# Side-chain replacements in a minibinder against a DUF190 protein

The target is a bacterial DUF190 domain-containing protein.

Target sequence: MQGFQLTFYTQQDRKHRHTPLGEWLVHAAIQLGISGATLTVAAEGFGRGRKLHFAHFFDLTDQPVQVTMAVSEQQAERLFELLKVEGVKVFYVKMPIEFGVTGAS

Starting binder: MIYVHIAKEGPNTYYAIVMRDDYDIPSFLDVTKVTKLSDDELRVRAKNGKIMIVRKDGDDHVVIEAEPGVFDN

Every structure and binding outcome described here is computed, not measured.

## The binder's loop and neighboring strands

The first mutant combines D24A and P26F in a binder loop. Asp24 hydrogen-bonds to target His18, Thr19 and Trp24, while Pro26 rests against target Trp24 and Leu82. Predicted affinity falls sharply, leaving the starting design as the running best. No reliable complex emerges, perhaps because alanine cannot form side-chain hydrogen bonds or phenylalanine reshapes the loop.

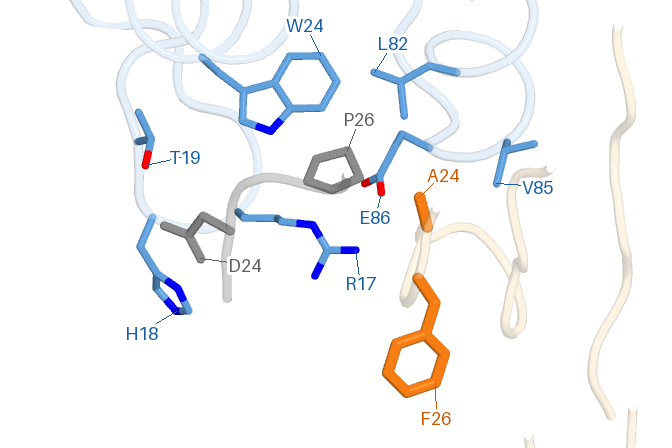
D24A and P26F overlaid on the earlier pose, with old side chains gray, new ones orange, and target residues, including His18, Thr19, Trp24 and Leu82, blue. Here and below, any dashes link polar atoms that lie close in one sampled model; the text follows the consensus of the predictions, so the two can differ.

H5E replaces a histidine that hydrogen-bonds to target Glu81, and I25K an isoleucine lying against target Trp24, His27 and Gln31. The mutant scores far below the running best. Its placement is uncertain, but glutamate may repel Glu81, and lysine may suit the aromatic patch poorly.

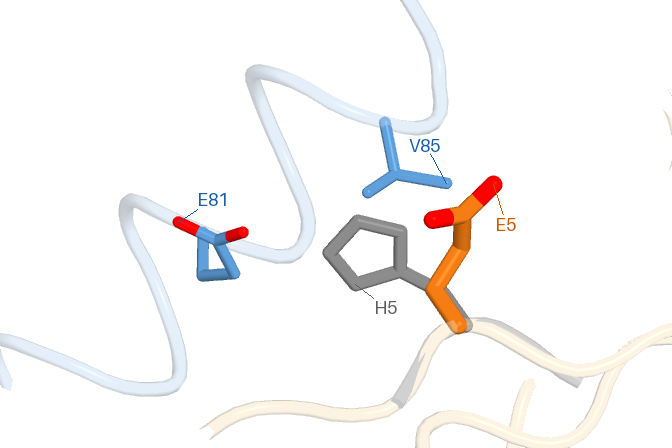
H5E overlaid on the earlier pose, beside target Glu81 and Val85.

Next come E9D and F28L. Binder Glu9 hydrogen-bonds to target Gln74 and forms a salt bridge with Arg78, while binder Phe28 nestles among target Gln31, Leu32, Arg78 and Leu82. The pair is predicted to be very harmful and yields no dependable binding mode. Both new side chains are smaller and may fall short of their partners.

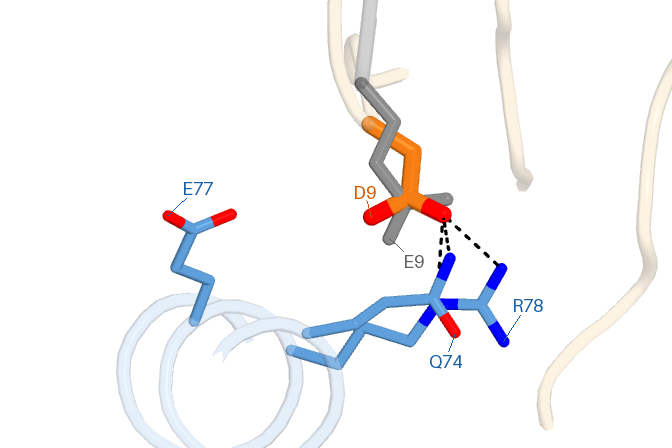
E9D with target Gln74, Glu77 and Arg78.

Y15V replaces a tyrosine resting on target Arg78, and D60M an aspartate grazing target Val85. The mutant is predicted to be harmless but offers no gain and is not kept. Both new residues preserve those contacts, suggesting that position 15 can manage without an aromatic ring.

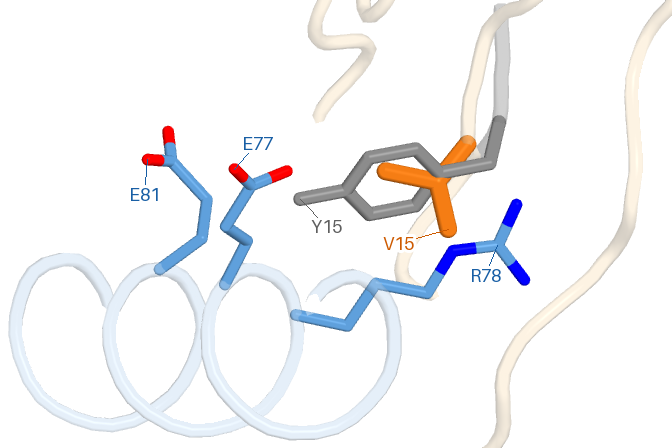
Y15V with target Glu77, Arg78 and Glu81.

I25L alters the loop residue against target Trp24, His27 and Gln31, while D30P removes a salt bridge to target Arg78. Predicted affinity falls steeply, and the binder cannot be placed reliably. Proline loses the charge and probably distorts the third strand, though leucine's different branching may also matter.

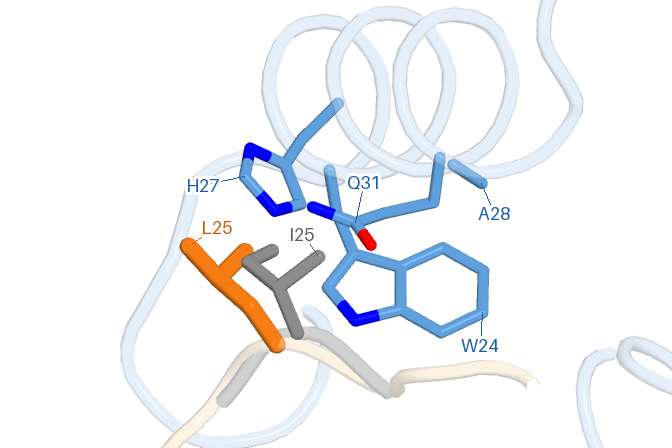
I25L with target Trp24, His27, Ala28 and Gln31.

## The strands facing target Arg78 and Glu81

E9D returns alongside Y15E, changing two binder residues that contact target Arg78. This mutant scores far below the running best, with no convincing complex. Aspartate may again lack reach, and the new glutamate could be repelled by target Glu77 and Glu81.

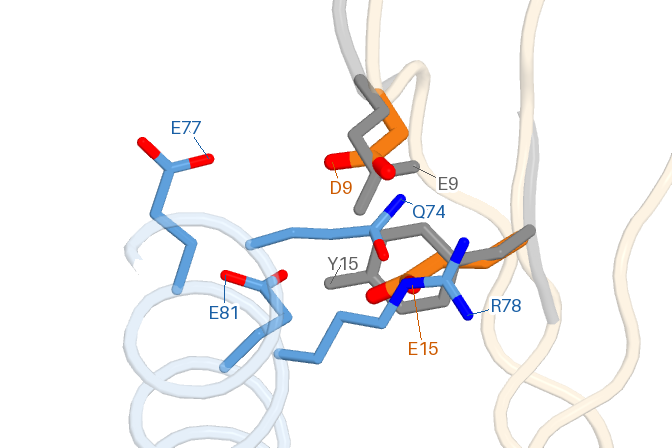
E9D and Y15E overlaid on the earlier pose, near target Gln74, Glu77, Arg78 and Glu81.

A7Q enlarges an alanine that skims target Glu81, and E9N replaces the partner of target Gln74 and Arg78. Together they are predicted to impair binding severely. The geometry is unresolved, but neutral asparagine cannot keep the salt bridge, and glutamine may crowd the target helix.

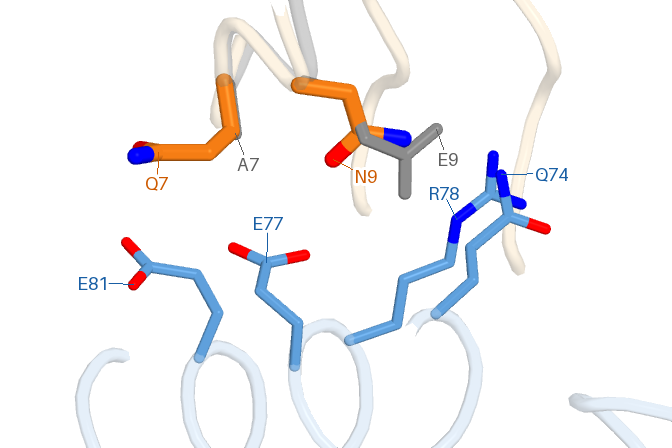
A7Q and E9N with target Gln74, Glu77, Arg78 and Glu81.

A7K changes the same alanine near target Glu81, while Y15A trims the tyrosine on target Arg78. The combination is predicted to be very harmful, leaving no trustworthy arrangement. Lysine could in principle pair with Glu81, but its bulk or the lost packing at position 15 may outweigh that attraction.

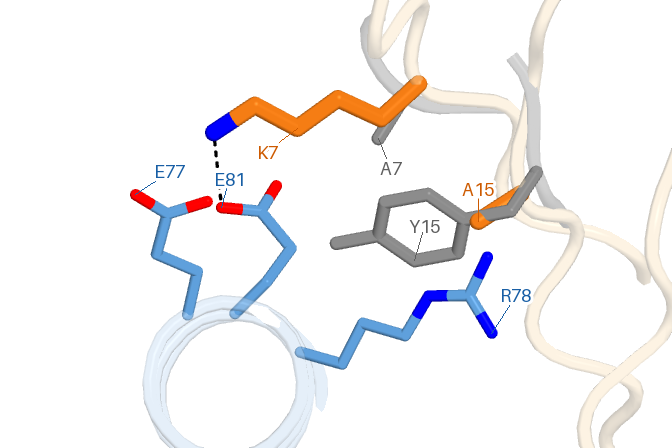
A7K and Y15A with target Glu77, Arg78 and Glu81.

I17R replaces an isoleucine against target Glu81 and Leu82, and P26L the proline against target Trp24 and Leu82. Predicted affinity falls heavily, and the binder finds no clear position. Burying a charge beside Leu82 or loosening the loop could each be responsible.

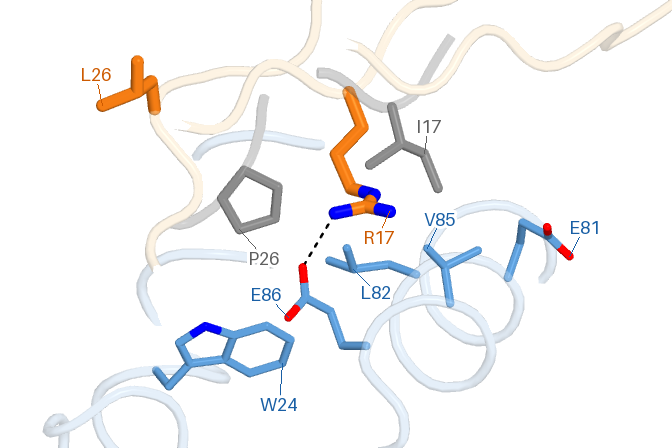
I17R and P26L with target Trp24, Glu81, Leu82 and Val85.

## The interface rim, its center and the scaffold behind

Y14W and I53T change two binder strand residues that have no lasting target contact. The mutant scores above the running best and takes its place. Binder Trp14 only brushes target Arg78. In the loop, binder Asp22 gains a salt bridge to target Arg17 and binder Tyr23 meets target His18, while binder Asp24 loses contacts with both. The benefit may be indirect and cannot be assigned to either replacement.

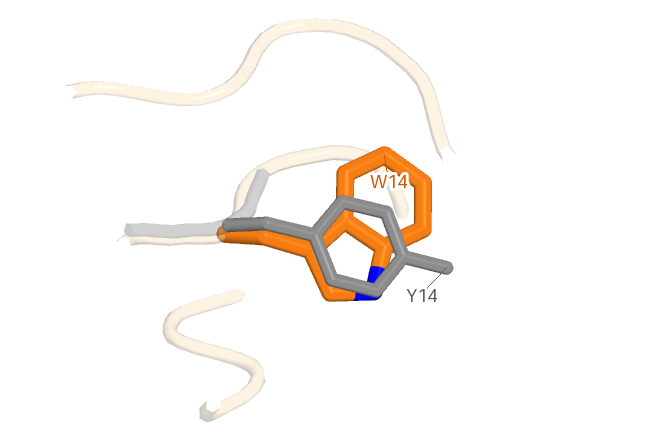
Y14W, with no target residue close enough to draw.

On this new background, Y23Q replaces the tyrosine against target His18, and D30A the aspartate paired with target Arg78. They are predicted to impair binding greatly. Binder Gln23 scarcely reaches target Arg17, and the salt bridges from binder positions 22 and 30 disappear. As with D30P, losing the charge opposite Arg78 is a plausible cost.

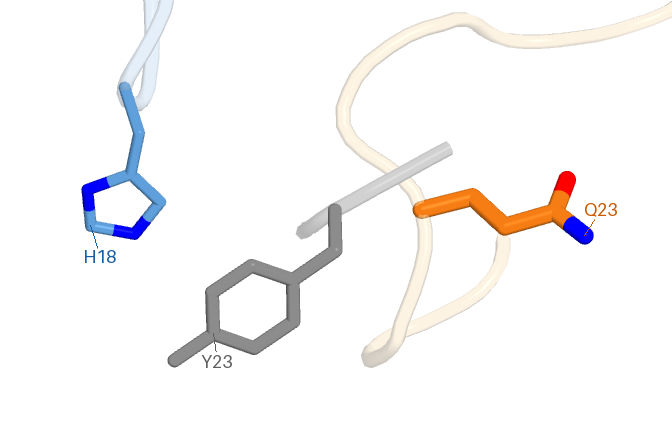
Y23Q with target His18.

D22L removes the acid paired with target Arg17, and F28L the ring among target Gln31, Leu32, Arg78 and Leu82. The mutant scores far below the running best and has no reliable docking geometry. Both mutants containing F28L fare badly, which suggests that the ring matters, although neither isolates it.

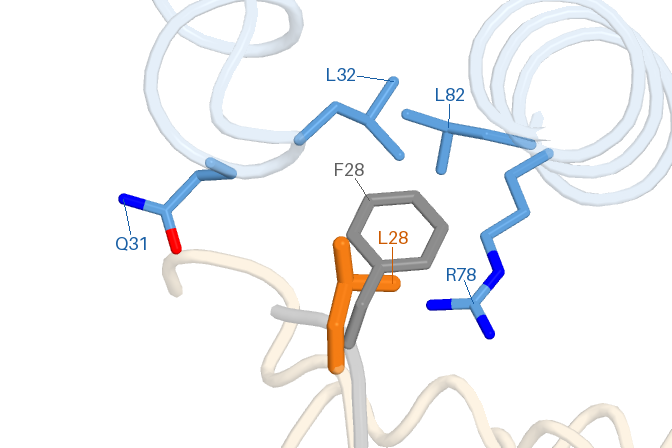
F28L overlaid on the earlier pose, among target Gln31, Leu32, Arg78 and Leu82.

M19R replaces a methionine touching target Val85, while K36E and V44A alter strand residues without steady target contacts. Predicted affinity falls sharply, with no credible complex. Arginine may fit poorly here, or the smaller alanine may weaken the binder's own fold.

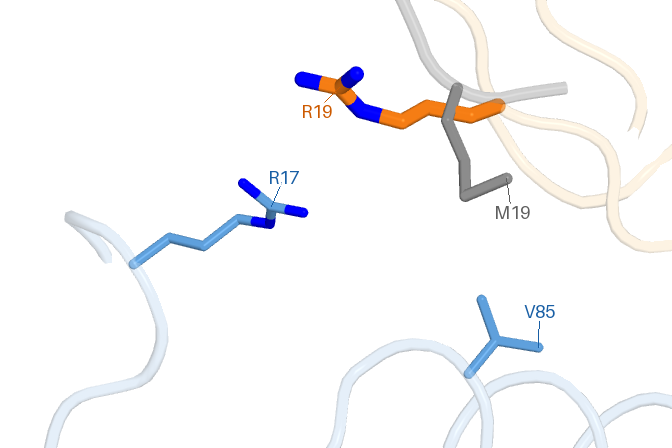
M19R overlaid on the earlier pose, near target Arg17 and Val85.

A7L enlarges the alanine near target Glu81, and Y15W the tyrosine now touching target Arg78 and Glu81. The pair is predicted to be harmful. Binder Leu7 and Trp15 both lie against Glu81, but binder His5 and Ile17 lose their contacts with it, including a hydrogen bond. The added bulk seems to displace more useful interactions.

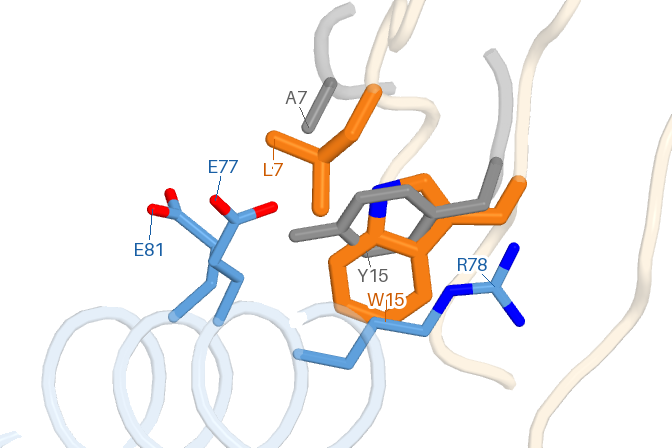
A7L and Y15W with target Glu77, Arg78 and Glu81.

M19R again replaces the methionine on target Val85, now with E41I and I51T at positions lacking steady target contacts. Predicted affinity rises, and this mutant becomes the running best. Binder Arg19 only grazes target Val85 and Glu86, while binder Asp24 takes over target Arg17 and His18 from binder Asp22 and Tyr23. Attraction to Glu86 may help, but the three effects cannot be separated.

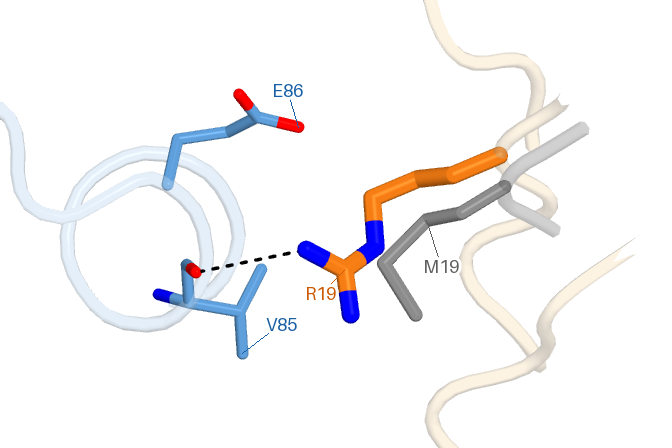
M19R with target Val85 and Glu86.

K36E and V70A replace binder residues that do not steadily touch the target. They are predicted to improve binding, and both join the running best. Neither new residue engages the target, so direct contacts do not explain the gain. Elsewhere, the backbone of binder Arg20 hydrogen-bonds to target Arg17, and binder Asp24 to the backbone of target Thr19. With M19R and K36E both accommodated, V44A becomes the likeliest cause of their earlier poor result, although the background differs.

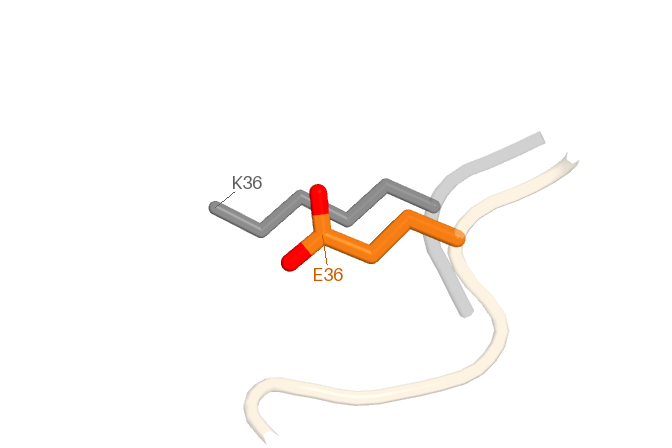
K36E, with no target residue close enough to draw.

I25K replaces the isoleucine now touching target His27, and D30Y the aspartate paired with target Arg78. The mutant scores below the running best and is dropped. Binder Lys25 forms a salt bridge with target Glu23 and a hydrogen bond with His27, and binder Tyr30 hydrogen-bonds to target Arg78. These gains apparently fail to offset the lost salt bridges from binder Asp30 to Arg78 and from binder Arg19 to target Glu86.

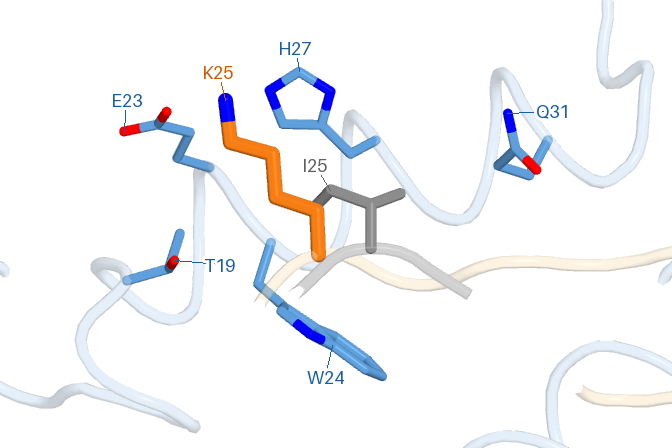
I25K with target Thr19, Glu23, Trp24, His27 and Gln31.

## The whole interface

The best design carries Y14W, M19R, K36E, E41I, I51T, I53T and V70A. It scores far above the starting design, and its interface is predicted with confidence.

Final binder: MIYVHIAKEGPNTWYAIVRRDDYDIPSFLDVTKVTELSDDILRVRAKNGKTMTVRKDGDDHVVIEAEPGAFDN

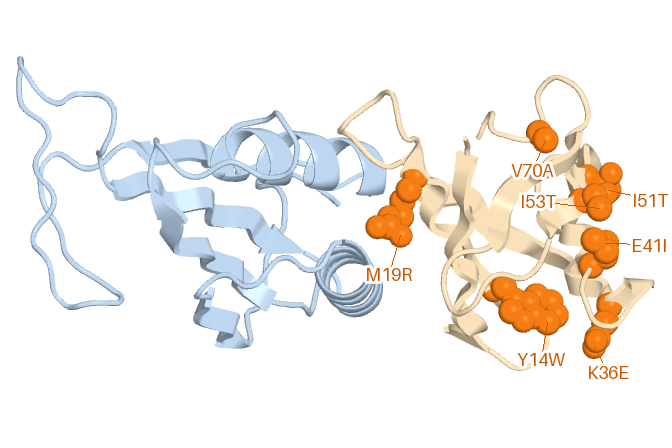
The final complex, with the target pale blue, the binder pale orange and side chains that differ from the start as orange spheres.

The predictions favor a binder that flanks target Arg78 with acids, a long glutamate at position 9 and an aspartate at 30. They also favor covering target Leu82 and its surroundings with nonpolar side chains, supplied by binder Ile17, Pro26 and Phe28, with binder Ile25 against target His27. Binder Asp24 provides hydrogen bonds to target His18 and Thr19, and binder His5 provides one to target Glu81. Position 19 accepts an arginine that can reach target Glu86. Position 15 suits tyrosine and tolerates valine, while position 7 appears best left small.

The predictions disfavor shortening or neutralizing the acids at 9, 24 and 30, replacing the loop proline, shrinking Phe28, charging positions 17 or 25, and adding acid or bulk opposite target Glu81. Each of these preferences is an inference, because every mutant combines replacements. The predicted gains all come from keeping the central contact residues and varying the rim and scaffold.